# Tuning a nanobody against a CRM domain

The starting design is a 122-residue nanobody that sits against a largely helical face of its target, a CRM domain-containing protein from Betaproteobacteria.

Target sequence: MKSLSSAERRLLKARAHALRPVVTVGNQRLSASLLKEIETSLRAHDLIKIRVTGDDRDLRQAVLGEICNRTGASPVQHIGKILVVYRENTEPPAPAPKKRAVRKQPRRAKRSFQNT

Starting nanobody: QVQLQESGGGLVQPGGSLRLSCAASGFTFSPGNASWVRQAPGEGREWVSSIYWGEDDKYYADSVKGRFTIARDNVKNTLYLLMDSLKSDDTAVYYCAKGGLDQVTLLIKLYWGQGTQVTVSS

Predicted structure:
Amino acid sequence: MKSLSSAERRLLKARAHALRPVVTVGNQRLSASLLKEIETSLRAHDLIKIRVTGDDRDLRQAVLGEICNRTGASPVQHIGKILVVYRENTEPPAPAPKKRAVRKQPRRAKRSFQNT
Amino acid sequence: QVQLQESGGGLVQPGGSLRLSCAASGFTFSPGNASWVRQAPGEGREWVSSIYWGEDDKYYADSVKGRFTIARDNVKNTLYLLMDSLKSDDTAVYYCAKGGLDQVTLLIKLYWGQGTQVTVSS
């Protein structure tokens, strides 16, 4: 687990602006399956956005802290009902063997497709 | 049973310093995130500072940045708030709060201490 400098956090906040939430934490519930989903997302991406419900900011902050404690991620941001965490991915990227041949990228209707 | 006990409050003149302590006991999750929150008379709660127990990730409200320092002692599971250059606006009851996951309900809970009074008076 790594502490972020102010400069690092600023850069990560800028990167996070365009991200979509990968998971939602509802009712301050942090199940084992939800933690596994967050872990999977952190293995795929070093920076992820998490939506959290609930009107109590102190509880949302506690959710952020527990996620970071359990996954080893660093807190980047808590704005409204959005949490941003970062964990440096030290695993090398998968070798570019494409299980599928390169194909034309599917075009999805933006925003009208299923949430990621 | 999680128990949080704040101490170190008192009466101090403007420009003075205090060190608050929060001892935690009975918590099944060893050190998680922890925060200081204050409440002035007739006002709502105001977040002051947070620290994440995995590293020295420290965060401060703008109103206290540069004057207050949050710190921890991992051996004692004790949180500190070092307050310098105190102003009358810092007068409040200061609470520590610790989050944790209830293993039975899987809900995140906040645990609060009883608070310690800080009074900055000329």
């Amino acid at each position: 687990m790594k502490s972020l400098s102010s400069a690092e956090r600023r850069l990560l906040k800028a990167r996070a602006h365009a991200l979509r939430p990968v998971v939602t934490v509802g009712n301050q519930r942090l199940s084992a399956s939800l933690l596994k989903e967050i872990e999977t997302s952190l293995r795929a991406h070093d920076l992820i956005k998490i939506r959290v419900t609930g009107d109590d900011r102190d509880l949302r902050q506690a959710v952020l802290g527990e996620i970071c404690n359990r996954t080893g991620a660093s807190p980047v941001q808590h704005i409204g009902k959005i949490l941003v965490v970062y964990r440096e991915n030290t695993e090398p990227p998968a070798p570019a063997p494409k299980k599928r041949a390169v194909r034309k990228q599917p075009r999805r209707a933006k925003r009208s497709f299923q949430n990621t | 049973q999680v128990q949080l006990q704040e101490s170190g409050g008192g009466l101090v003149q403007p420009g003075g310093s205090l060190r608050l302590s929060c001892a935690a006991s009975g918590f099944t999750f060893s050190p998680g995130n922890a925060s200081w929150v204050r409440q002035a008379p007739g006002e709502g709660r105001e977040w002051v500072s947070s620290i994440y127990w995995g590293e020295d990730d420290k965060y401060y409200a703008d109103s206290v940045k540069g004057r207050f320092t949050i710190a921890r002692d991992n051996v004692k599971n004790t949180l500190y708030l070092l307050m310098d250059s105190l102003k009358s606006d810092d007068t409040a009851v200061y609470y520590c709060a610790k989050g944790g996951l209830d293993q039975v309900t899987l809900l995140i809970k906040l645990y609060w201490g009883q608070g310690t009074q800080v009074t900055v008076s000329s």

The nanobody's CDR3 loop forms backbone hydrogen bonds with the target's Q28–L30 loop and covers part of its R57–R70 helix. CDR1 and CDR2 meet that helix near G65, while the framework reaches target D58. Numbering is sequential, not by an antibody scheme. All structures and binding effects here are computed, not measured.

## The three binding loops

What does G99V, at the base of CDR3, do?

Result: The variant is predicted to bind far more weakly than the start. Binder G99 only grazes target A62, and with valine no reliable complex emerges, possibly because a side chain has no room there.

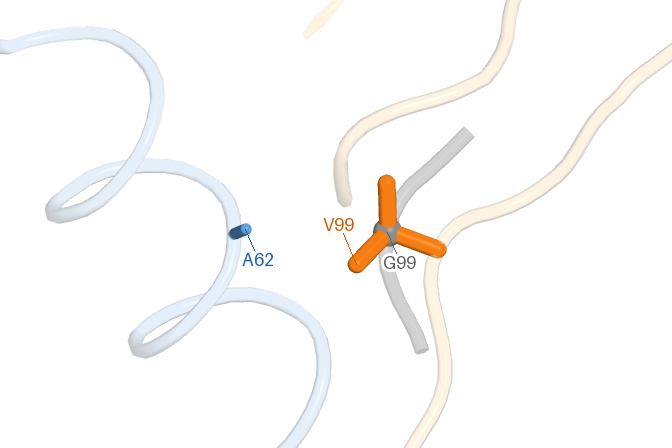
G99V beside target A62, with the old side chain gray, the new one orange and the target's residues blue. In every panel, a dashed line is a polar contact in that particular model; the text goes by what most predictions agree on, which may be fewer bonds.

How does G54D/K109N, in CDR2 and CDR3, compare with the start?

Result: The predicted effect is strongly negative. Binder G54 has no stable partner and K109 only brushes target L59, so the contacts do not explain the loss.

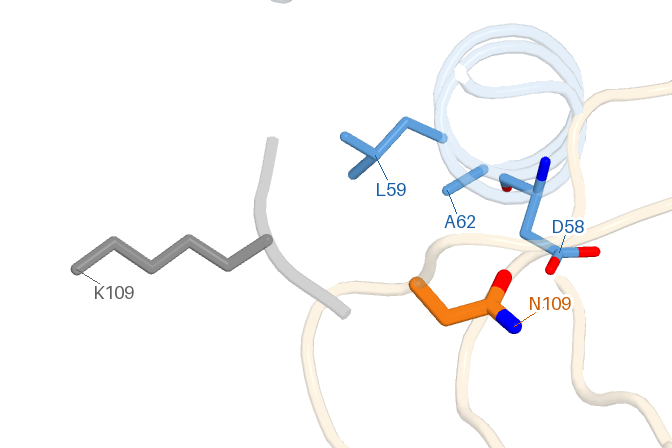
K109N near target D58, L59 and A62.

What happens when G32K/N33D/D57I/L101M alters all three loops?

Result: Binding is much less likely, by the model. In the start, binder N33 rests on target G65, and L101 on target E66 and R70. An aspartate near E66 may be repelled, but any of the four mutations could be responsible.

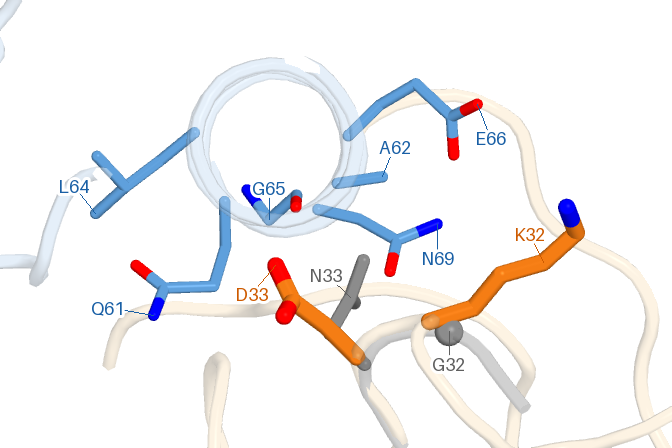
N33D and G32K with target G65, E66 and N69.

And E55D/Y59G/T105D/L106I, across CDR2 and CDR3?

Result: This set is predicted to weaken binding greatly, so the start remains the current lead. Y59G removes a ring lying against target R9 and P75, while T105D and L106I alter residues that hold the target loop. Either disturbance could matter.

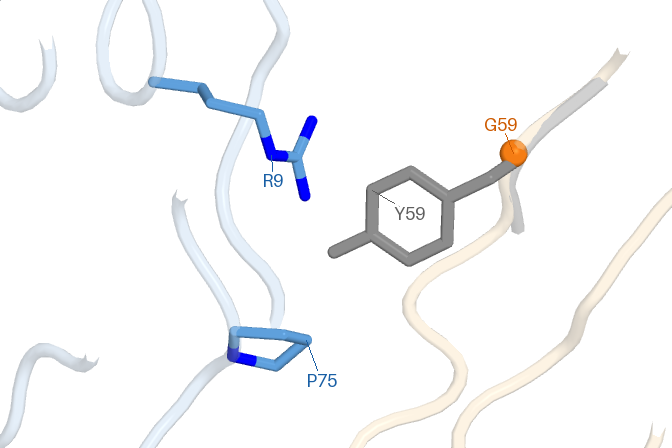
Y59G with target R9 and P75.

## Along the target helix

What comes of N33Y/L101F, which puts aromatic rings in CDR1 and CDR3?

Result: The variant is predicted to bind more tightly and becomes the current lead. Where N33 meets only target G65, Y33 also covers Q61, L64 and P75. F101 keeps leucine's partners, target E66 and R70, and adds L30. The larger rings plausibly bury more surface, though neither earns the credit alone. Elsewhere, binder S35 and S50 gain hydrogen bonds to target Q61, and binder R45 loses its salt bridge to target D58.

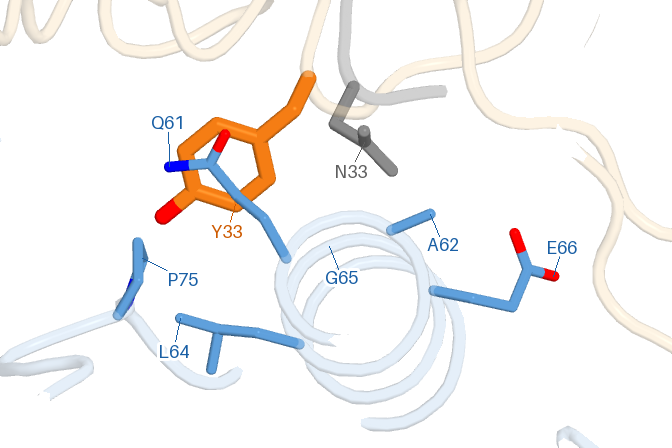
N33Y with target Q61, L64, G65 and P75.

How does this lead respond to G99M/L110K, at both ends of CDR3?

Result: Predicted binding is far weaker, with no dependable placement on the target. Binder L110 lies against target D58 and L59. Lysine could in principle pair with D58 but is a poor partner for leucine, and methionine may crowd target A62.

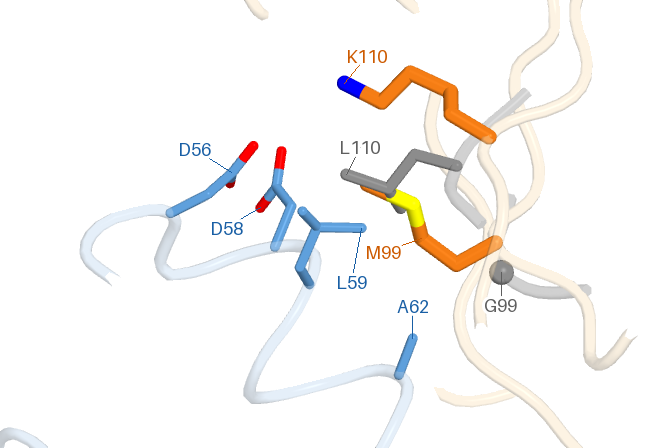
L110K and G99M near target D58, L59 and A62.

What about T105Y/L110H, also in CDR3?

Result: The model finds binding much less likely. In the current lead, T105 only skims target R29. Losing the hydrophobic L110 is a feature shared with the previous variant, which suggests a cause without isolating it.

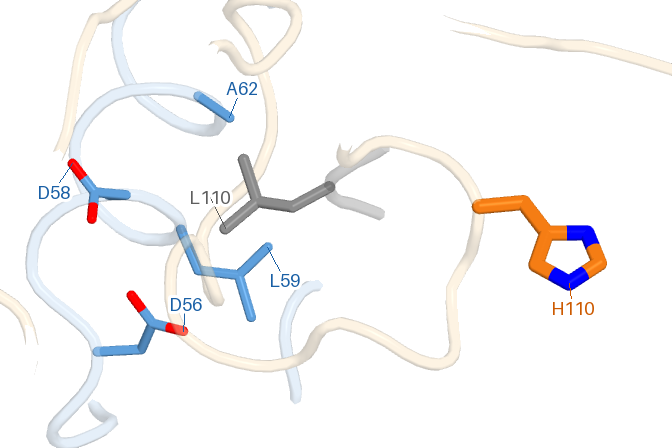
L110H near target D58, L59 and A62.

What is the effect of Y33F/E55D/D57S/I108F, spread over the three loops?

Result: The predicted effect is strongly negative. Binder I108 nestles among target Q28, L30, A62, V63 and E66, where phenylalanine may be too bulky. The mutations also alter E55, hydrogen-bonded to target S74, and remove the charge that pairs D57 with target R9.

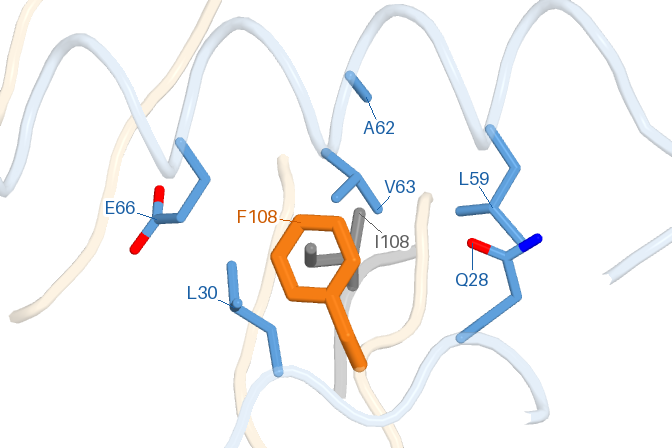
I108F among target Q28, L30, A62, V63 and E66.

How does Y33N/Y52H/F101Y/L107A, which restores the original CDR1, fare?

Result: It is predicted to bind more weakly than the current lead. N33 retreats to target G65 alone, and A107 loses leucine's packing against target R29. H52 trades contact with target P75 for a hydrogen bond to Q61, and Y101 adds one to the target's L30 backbone. The new polar contacts apparently do not repay the lost packing.

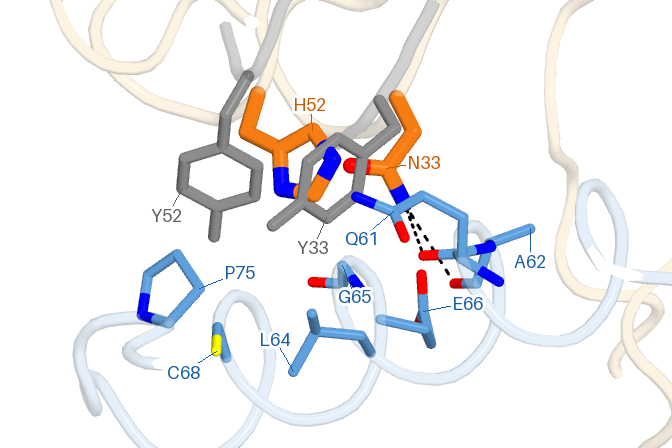
Y33N and Y52H with target Q61, G65 and P75.

What does I108V, trimming one carbon from CDR3, do?

Result: It is predicted to strengthen binding and joins N33Y/L101F in the current lead. V108 no longer packs against target Q28 but keeps the backbone hydrogen bond to it, along with contacts to L30, A62, V63 and E66. Binder R45 and W112 engage target D58, and Y59 hydrogen-bonds to target R9. The smaller side chain may let the whole nanobody settle better.

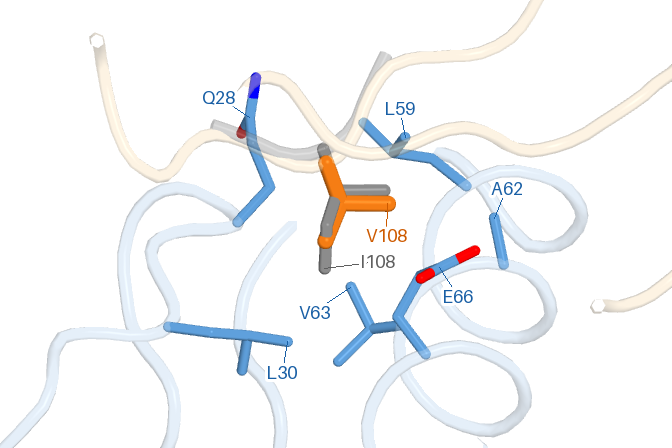
I108V among target Q28, L30, A62, V63 and E66.

## CDR2 and the middle of CDR3

What follows from Y52F/G54R/Q103E/L106G?

Result: Predicted binding is tighter, and all four mutations are carried forward. F52 gives up a hydrogen bond to the target's N69 backbone but adds packing against L64. R54 reaches target M1 and S74, where glycine has no lasting contact, and E103 turns a glancing contact with target R70 into a salt bridge. G106 sheds side-chain packing yet keeps its backbone bond to target L30. The unchanged binder W53 also gains contacts with target C68 and N69. These contributions cannot be separated.

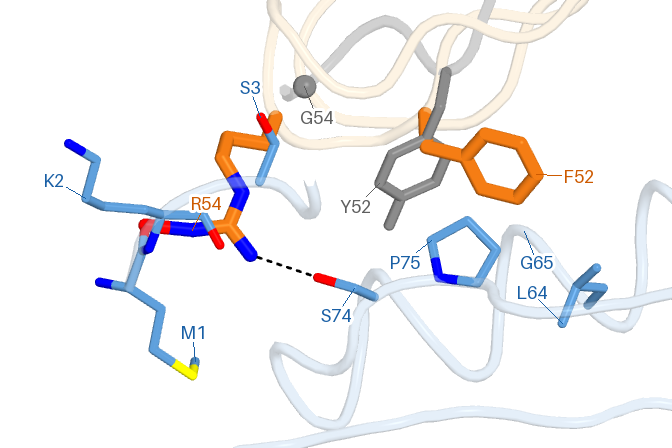
Y52F and G54R with target M1, L64, S74 and P75.

And W53L/D56N/F101Y/G106V, in the same loops?

Result: This variant is much less likely to bind, by the model. In the current lead, W53 lies against target C68, N69 and G72 and hydrogen-bonds to the backbone of C68 and A73. Leucine's smaller side chain cannot hydrogen-bond, a plausible cost, though the other mutations may contribute.

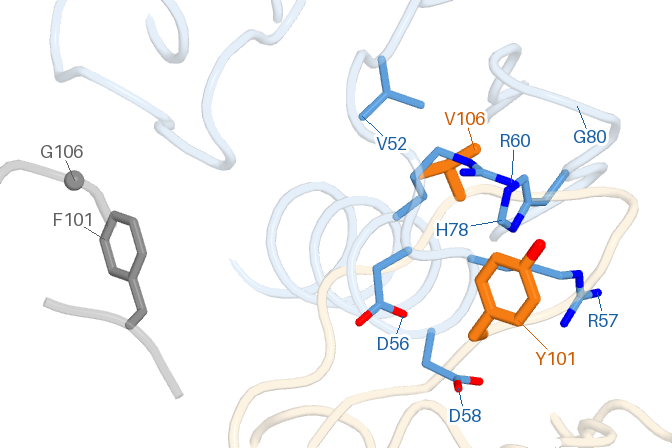
F101Y and G106V, drawn with target residues including D56, R57, D58 and R60.

## Around target Q61

What does V in place of Y, the CDR1 mutation Y33V, do alone?

Result: It is predicted to weaken binding. Valine keeps target Q61 and A62 but loses G65, and binder F52 and W53 let go of target C68. The tyrosine may therefore help position CDR2 as well as cover the helix.

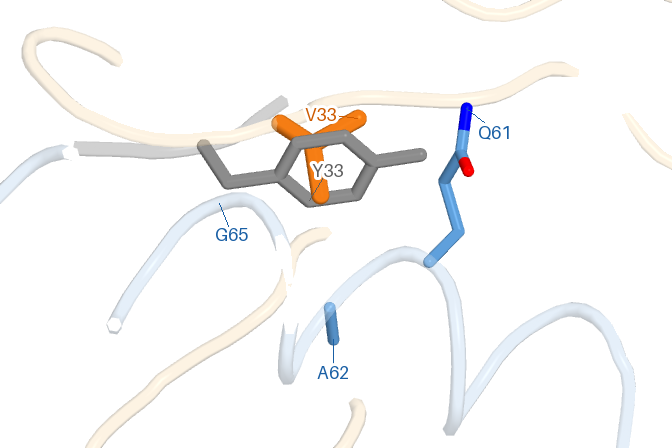
Y33V with target Q61, A62 and G65.

How about S50L, at the start of CDR2?

Result: The predicted effect is negative. Serine grazes target Q61, and leucine merely grazes P75. Meanwhile binder Y33 loses its packing against target Q61, and F52 against L64. Despite some new contacts elsewhere, the added bulk seems to unsettle its neighbours.

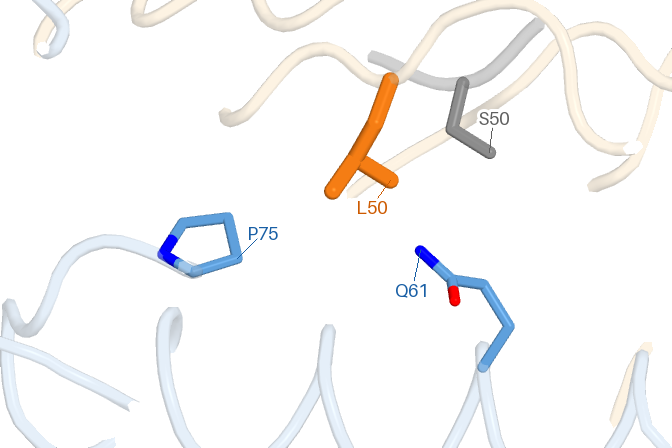
S50L with target Q61 and P75.

What if Y33R places a positive charge in CDR1?

Result: The variant is predicted to bind far more weakly, and no convincing complex forms. Tyrosine covers target Q61, A62 and G65, an uncharged patch that probably offers little compensation for burying arginine.

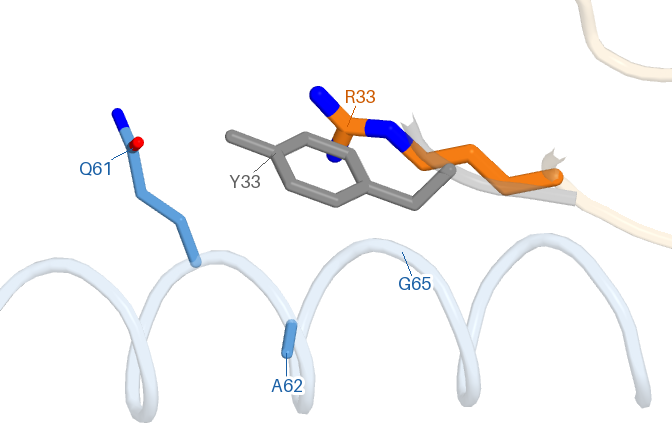
Y33R with target Q61, A62 and G65.

## The CDR3 loop

What does G100F/V104E do to the current lead?

Result: It is predicted to weaken binding sharply. Neither position holds a steady contact before or after, yet binder F52 loses target L64 and W53 loses target C68. Direct contacts offer no explanation, though a change in loop shape is possible.

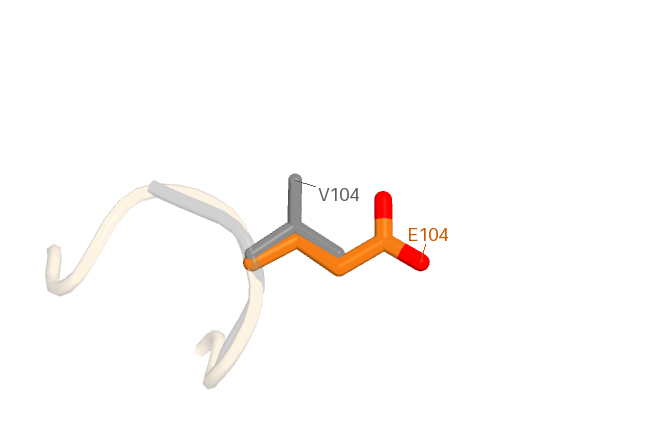
V104E, with no target residue close enough to draw.

## The whole interface

The best design is N33Y/Y52F/G54R/L101F/Q103E/L106G/I108V, predicted to bind far more tightly than the start.

Its sequence: QVQLQESGGGLVQPGGSLRLSCAASGFTFSPGYASWVRQAPGEGREWVSSIFWREDDKYYADSVKGRFTIARDNVKNTLYLLMDSLKSDDTAVYYCAKGGFDEVTGLVKLYWGQGTQVTVSS

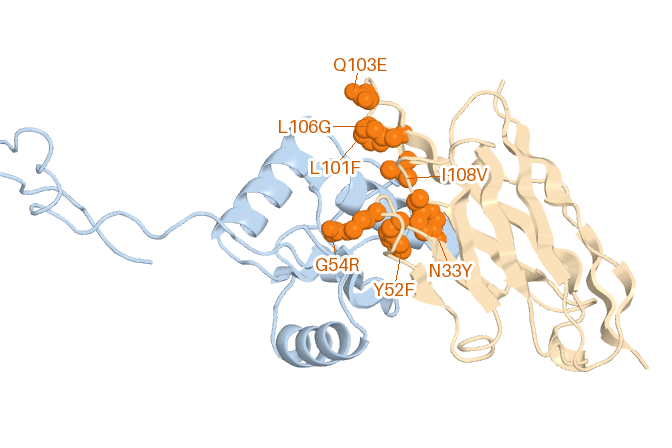
The final complex, with the target pale blue, the binder pale orange and side chains that differ from the start as orange spheres.

The predictions favor a binder that covers the target helix with aromatic side chains: Y33 over target Q61, A62 and G65, F52 and W53 around target C68, and F101 against target L30, E66 and R70. They also favor compact hydrophobic residues in CDR3, with V108 between the target's loop and helix and L110 beside target L59. Single mutations support Y33 and V108, while the others rest on grouped changes.

Around this core, the favored design uses the backbone of binder positions 105, 106 and 108 to hold target Q28–L30. Charged side chains take the edges: R45 pairs with target D56 and D58, E103 pairs with target R70, and R54 hydrogen-bonds to target S74.

The predictions argue against valine or arginine at binder position 33, leucine at 50 and added bulk at 99. Less certainly, they disfavor a large ring at 108, a polar residue at 110, and replacing W53 or G100.